The target is a YecA family protein from an unclassified Glaciecola, and the stretch modelled here may be only one of its domains. The starting design is a 66-residue minibinder, a small helical protein.

Target sequence: MSNTPDFLTTTDLLAKYDVLIDGAEVHGIICGMLCGGMTLDNQDWLAVLTDVSNNSVPFAPELVTHLRALYDTTVAQLTDVEFGLEMCIPDTDATLSEQGQGLILWVQGFMLGFGLHQPSLESSSDDVKEGLQDFSEIARMESIEDEDEDTQAQLLTLIEHVRIIAMSCFNECQPARKAMPIETDPTVH

Starting design: EERRKLYENAAEFYFEIFAENGFADDEDEEAREMYDQAKENGDDEEFREVVLYFYLWMRARSRRRR

The starting design lays its first and third helices on the target, while its second helix stays clear. On helix 1, the binder's Leu6, Tyr7, Ala10 and Phe13 cover a largely greasy stretch of the target around Met111 to His117, and Arg3 forms salt bridges with the target's Asp44 and Asp51. On helix 3, the binder's Arg48 meets Asp51, Tyr55 and Arg59 reach Glu25, and Met58 sits over Gln108, Met111 and Ala139. Both the structures and the effects on binding described below are computed, and no experiment has tested them.

## Trial 1: Leu52

The first trial puts alanine in place of Leu52, and binding to the target drops, per the model. Leu52, on helix 3 of the binder, packs against the target's Val52; alanine makes no steady contact there. The likely reason is size: alanine is too short to fill the space leucine leaves. The parent sequence stays as it was.

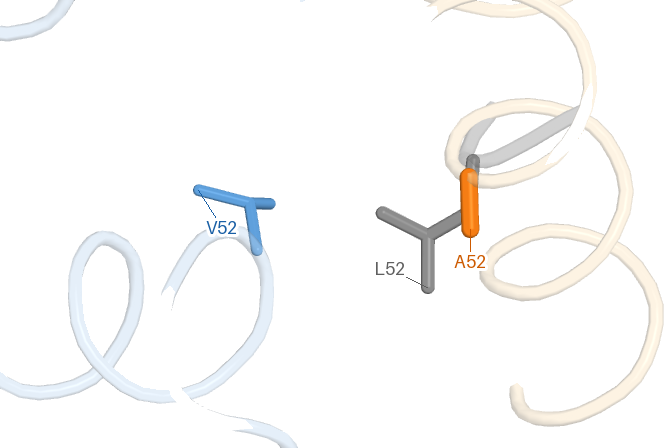
Alanine in place of the binder's Leu52, near the target's Val52, with the old side chain in gray, the new one in orange and the target in blue. In every panel, a dashed line is a polar contact in that particular model; the text goes by what most predictions agree on, which may be fewer bonds.

## Trial 2: Tyr7 and Ala10

Here arginine replaces Tyr7 and tyrosine replaces Ala10, both on helix 1. The binder is predicted to fall far short of the parent sequence, which is kept. Tyr7 hydrogen-bonds to the target's Asp51 and packs on Val52 and Leu116; Ala10 lies close against Gly115 and Leu116. The model finds no dependable placement for either new side chain. Tyrosine may be too bulky for the tight spot at Ala10, but the two mutations are never separated.

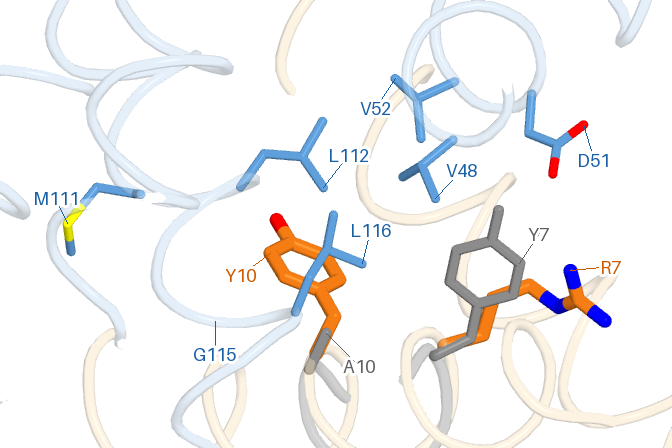
Arginine in place of Tyr7 and tyrosine in place of Ala10, beside the target's Asp51, Val52, Gly115 and Leu116.

## Trial 3: Met58

With phenylalanine in place of Met58, the interface with the target is plausibly more stable, by the model's estimate, and the mutation is carried forward. Met58, on helix 3, packs on the target's Gln108, Met111 and Ala139. Phenylalanine keeps those contacts and the backbone hydrogen bond to Gln108, and adds packing on Arg140. A broad aromatic ring probably covers this patch more fully. On helix 1, Tyr14 loses its contacts with the target's Leu112, while Asn9 gains packing on Leu116 and Pro119.

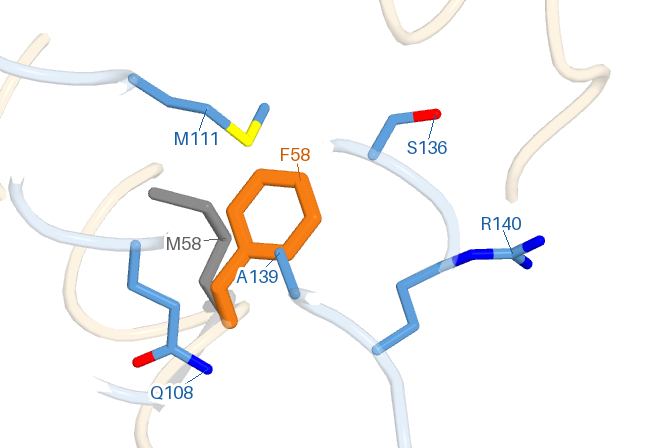
Phenylalanine in place of Met58, among the target's Gln108, Met111, Ala139 and Arg140.

## Trial 4: Leu6 and Phe13

Once valine replaces Leu6 and tyrosine replaces Phe13, the interaction with the target is badly undermined, according to the prediction, so the parent sequence stands. Leu6 packs on the target's Leu116 and His117. Phe13 is buried among Met111, Phe114, Gly115, Pro119 and Leu121. Neither replacement settles into a reliable position. Tyrosine's added hydroxyl may be unwelcome in so greasy a pocket, though the loss belongs to the pair.

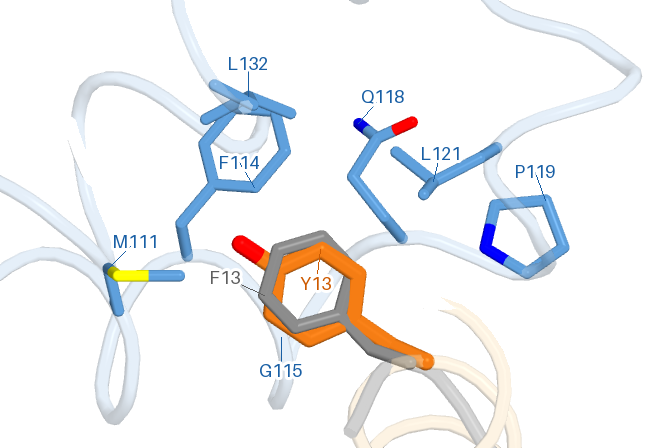
Tyrosine in place of Phe13, surrounded by the target's Met111, Phe114, Pro119 and Leu121.

## Trial 5: Arg59

This trial places lysine at Arg59, and binding holds steady, per the model; the parent sequence is retained. Arg59, on helix 3, forms a salt bridge with the target's Glu25 and hydrogen-bonds to the backbone of Leu20. Lysine gives up the Leu20 bond but keeps the salt bridge and packs on Glu25. The shared positive charge is probably what matters most here.

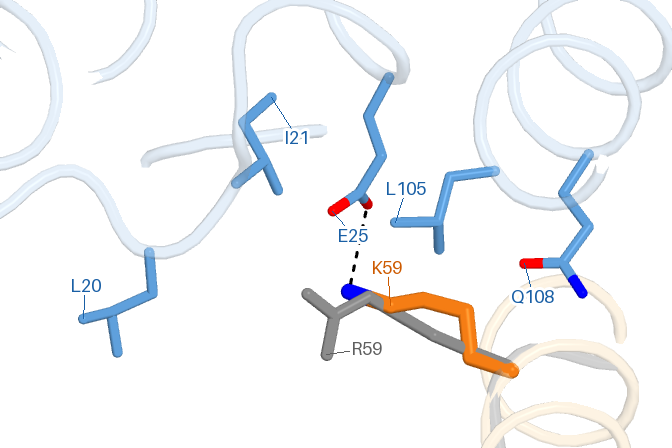
Lysine in place of Arg59, near the target's Leu20 and Glu25.

## Trial 6: Arg64

With glycine in place of Arg64, the binder is expected to perform like the parent sequence, which remains in use. Arg64 lies in the loop at the binder's tail and has no steady contact with the target; nor does glycine. With nothing to lose at the interface, the flat result is unsurprising.

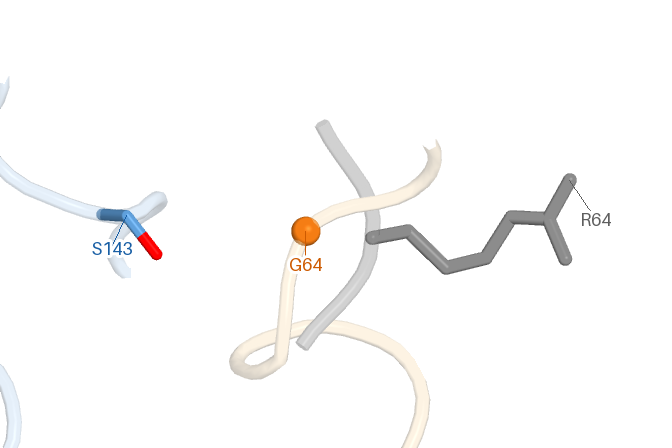
Glycine in place of Arg64, with the target's Ser143 nearby.

## Trial 7: Arg61

Serine now replaces Arg61, and the interface with the target is plausibly much less stable in the model's view. The mutation is dropped. Arg61, on helix 3, only grazes the target's Arg140, and so does serine. Removing a positive charge beside another might have been expected to help, so the local contacts don't explain the loss. Farther away, Asn9 lets go of the target's Leu116, and Phe13 loses its backbone hydrogen bond with Pro119.

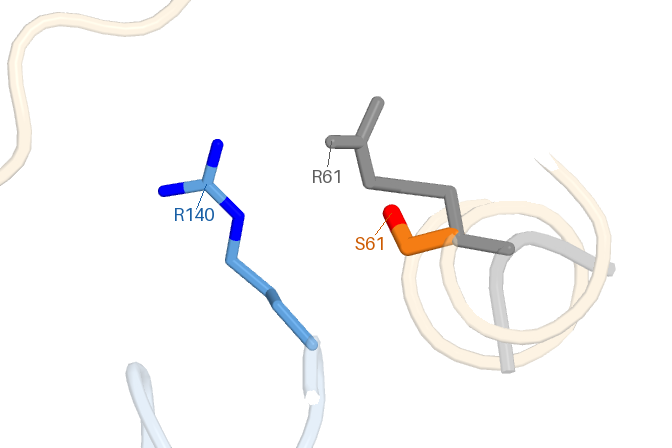
Serine in place of Arg61, beside the target's Arg140.

## Trial 8: Glu12

Once proline takes the place of Glu12, the interaction with the target is severely undermined, by prediction, and the parent sequence is kept. Both side chains touch the target's Pro119 only lightly, so direct contact says little. Proline fits poorly inside a helix, and it probably disturbs helix 1. In keeping with that, Asn9 loses its hold on the target's Leu116 and Leu6 comes off His117, although Tyr14 regains Leu112.

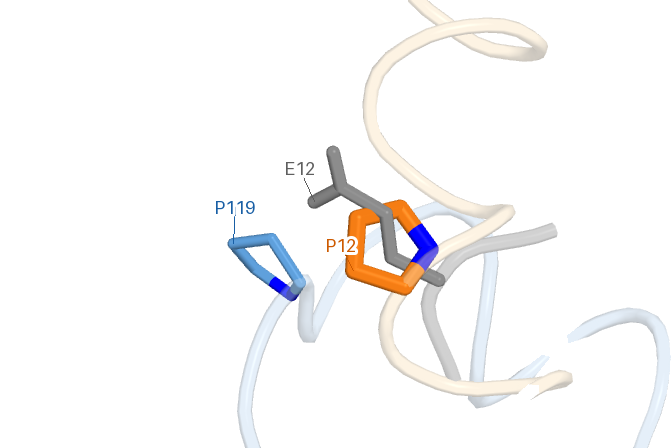
Proline in place of Glu12, near the target's Pro119.

## Trial 9: Phe13 and Tyr14

Serine in place of Phe13 is paired with methionine in place of Tyr14, and binding drops sharply, per the model. Neither is carried forward. Phe13 fills the greasy pocket around the target's Met111, Phe114 and Leu121, while Tyr14 makes only glancing contact with Gln108, Met111 and Leu112. The new side chains have no trustworthy placement. Small, polar serine seems a poor filler for that pocket, but methionine's share is unknown.

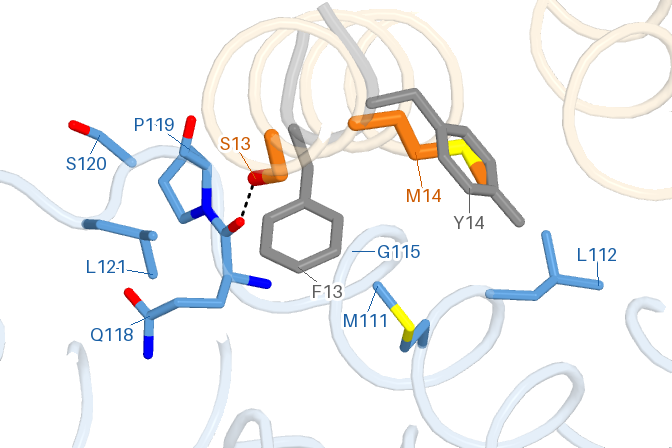
Serine in place of Phe13 and methionine in place of Tyr14, near the target's Met111, Leu112, Pro119 and Leu121.

## Trial 10: Phe13 and Phe58

Tyrosine replaces Phe13 and asparagine replaces Phe58. The binder is predicted to do far worse than the parent sequence, which stays in place. Tyr13 still packs on the target's Phe114, Gly115 and Leu121 but loses Met111 and Pro119. Asn58 keeps only the backbone hydrogen bond to Gln108; all of the ring's packing is gone. Trading an aromatic ring for a small polar group probably costs something at position 58, though the pair can't be divided.

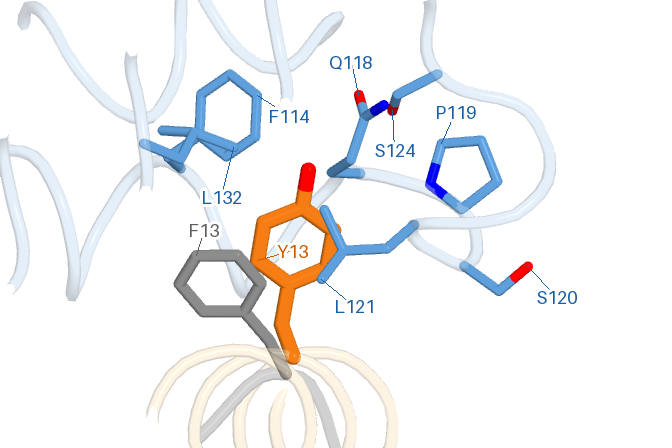
Tyrosine in place of Phe13, near the target's Phe114, Gln118, Leu121 and Leu132.

## Trial 11: Phe23 and Glu45

With leucine in place of Phe23 and histidine in place of Glu45, the interface is plausibly more stable, the model suggests, and both mutations are carried forward. Phe23, in a loop, packs on the target's Arg140, whereas Leu23 has no steady contact. Position 45, at helix 3, touches nothing on the target before or after. The direct contacts therefore don't account for the gain, and the credit stays with the pair. Elsewhere, Arg63 picks up a salt bridge with the target's Glu25 and packs on Leu105.

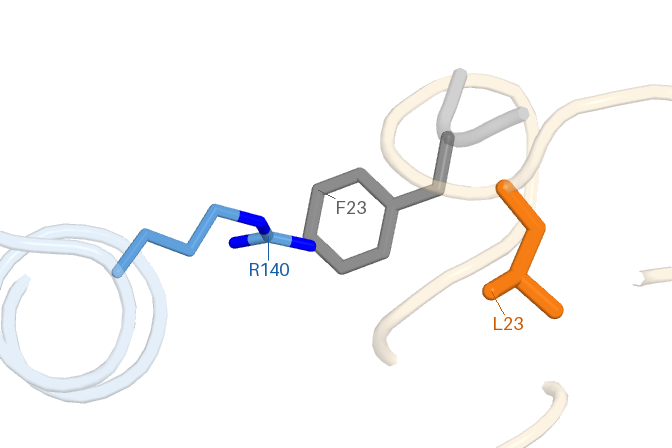
Leucine in place of Phe23, near the target's Arg140.

## Trial 12: Glu40 and Arg65

Once alanine replaces Glu40 and asparagine replaces Arg65, the interaction with the target is preserved, by the model's reckoning, and the parent sequence is left alone. Glu40, on helix 2, is away from the target. Arg65, in the tail, forms a salt bridge with the target's Glu142, while Asn65 merely brushes Ser143 and Glu145. That salt bridge apparently contributes little.

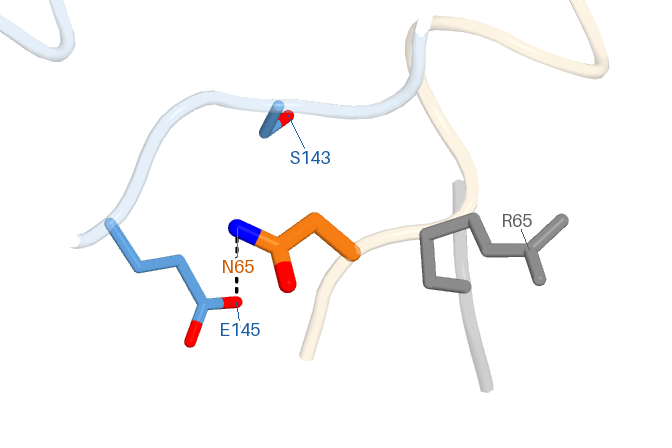
Asparagine in place of Arg65, near the target's Ser143 and Glu145, with the old binder laid onto the new pose.

## Trial 13: Arg48

Glutamate goes in at Arg48, and binding falls steeply, per the model, so the mutation is discarded. Arg48, on helix 3, packs on the target's Asp51 and hydrogen-bonds to its backbone and to Ser56. Glutamate loses all of this and puts a negative charge close to Asp51. Repulsion between the like charges is the probable cause.

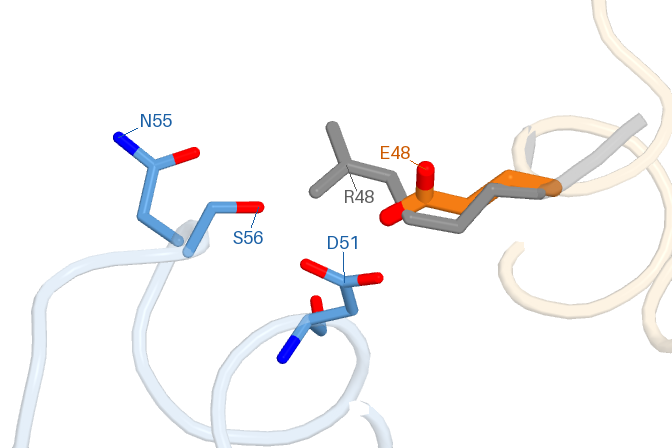
Glutamate in place of Arg48, facing the target's Asp51, Asn55 and Ser56.

## Trial 14: Leu6 and Tyr14

Glutamate replaces Leu6 and phenylalanine replaces Tyr14. The binder is expected to fall well below the parent sequence, which is kept. Glu6 still packs on the target's Leu116 but loses His117 and comes near Asp44, another negative charge. Phe14 actually packs more firmly on Met111 and Leu112. The charge at position 6 is the likelier culprit, although no trial isolates it.

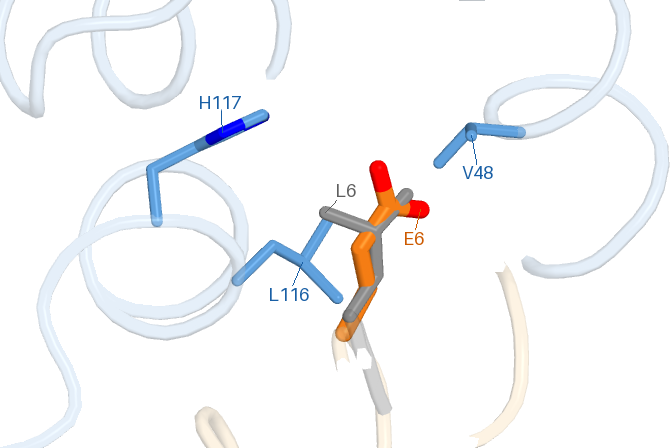
Glutamate in place of Leu6, near the target's Val48, Leu116 and His117.

## Trial 15: Asp26 and Arg59

Glutamate in place of Asp26 joins lysine in place of Arg59, and the interface is plausibly far less stable, by computation. The parent sequence is unchanged. Asp26, on helix 2, has no steady target contact, and neither does glutamate. Lys59 keeps its salt bridge with the target's Glu25 but loses the Leu20 bond, and Arg63 lets go of Glu25. Lysine at 59 was tolerated alone in an earlier parent, so the contacts leave this loss unexplained.

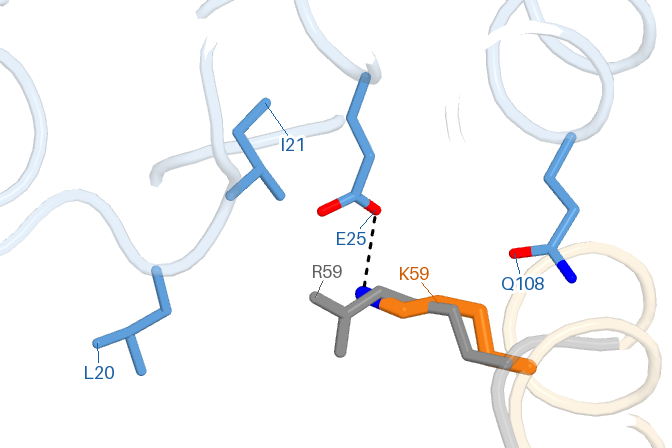
Lysine in place of Arg59, near the target's Leu20, Glu25 and Gln108.

## Trial 16: Tyr55 and Phe58

Once asparagine replaces Tyr55 and valine replaces Phe58, the interaction with the target is heavily undermined, the model predicts, and neither is kept. Tyr55 hydrogen-bonds to the target's Glu25 and packs on Gln108 and Leu112; asparagine barely reaches them. Val58 retains only Ala139. Two aromatic rings give way to smaller side chains, which probably leaves this patch poorly covered, though the shares can't be told apart.

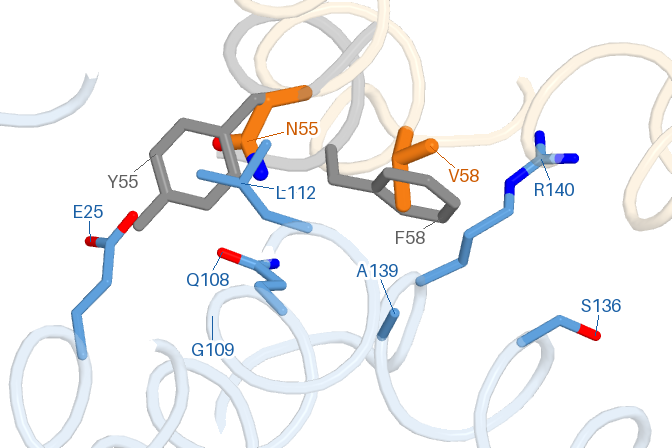
Asparagine in place of Tyr55 and valine in place of Phe58, near the target's Glu25, Gln108, Leu112 and Ala139.

## Trial 17: Arg65

Asparagine replaces Arg65, this time alone, and binding holds steady, per the model; the parent sequence remains. The salt bridge with the target's Glu142 disappears, and Asn65 instead hydrogen-bonds to the backbone of Ser143 and packs on it. One polar contact seems to make up for the other.

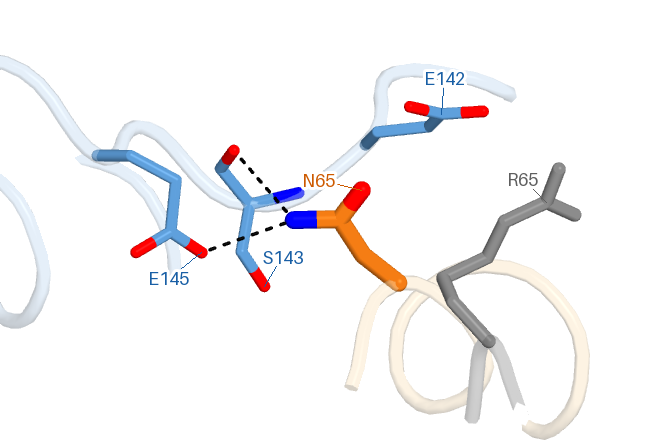
Asparagine in place of Arg65, near the target's Glu142, Ser143 and Glu145.

## Trial 18: Arg61

Serine in place of Arg61 returns, now in the newer parent sequence, and the binder is predicted to underperform it. The mutation is not kept. Arg61 has no steady target contact here, and serine just grazes the target's Arg140. Again the local contacts offer no explanation, though Arg59 loses the Leu20 bond and Arg63 its salt bridge with Glu25.

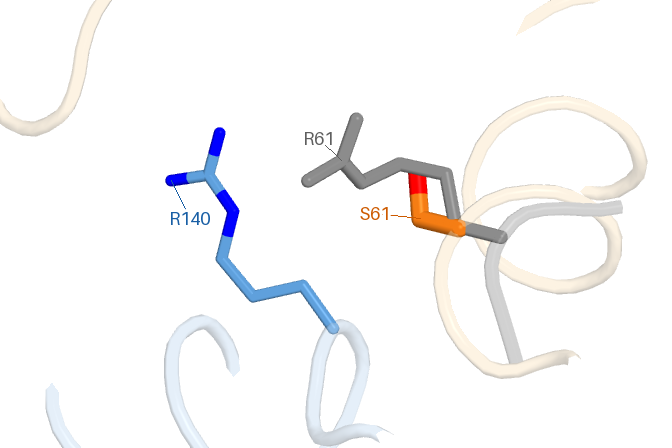
Serine in place of Arg61, beside the target's Arg140.

## The best design

The overall best is the starting design with Phe58, Leu23 and His45, and it is predicted to bind far better than the start.

Final design: EERRKLYENAAEFYFEIFAENGLADDEDEEAREMYDQAKENGDDHEFREVVLYFYLWFRARSRRRR

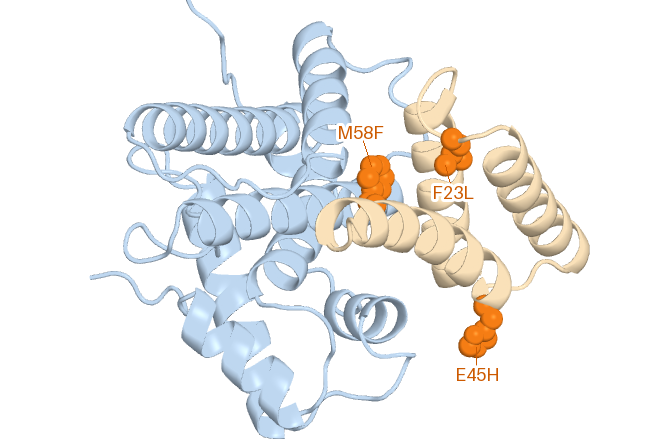
The whole final complex, with the target in pale blue, the binder in pale orange and the side chains that differ from the start as orange spheres.

## What this target wants from a binder

The predictions favor a greasy, well-filled face on both contacting helices, with positive charges at its edges. On helix 3, position 58 favors a broad aromatic: phenylalanine beats methionine, and the pairs that put asparagine or valine there do badly. Leucine at 52 is preferred to alanine. Tyr55 looks worth keeping, though it was changed only alongside Phe58.

On helix 1, Phe13 sits in the target's greasy pocket, and every pair that replaces it with tyrosine or serine fares much worse. Leu6, Tyr7 and Ala10 also look best left alone, with the same doubt about paired mutations. Proline at 12 is to be avoided.

The target's acidic residues call for positive partners. Arg48 faces Asp51, where a negative charge is predicted to be very costly. At 59, arginine or lysine can answer Glu25, although lysine did poorly alongside glutamate at 26. Arg61 is better kept than changed to serine, for reasons the contacts don't show. Leu23 and His45 are favored as a pair, while the tail at 64 and 65 appears tolerant of the changes tried.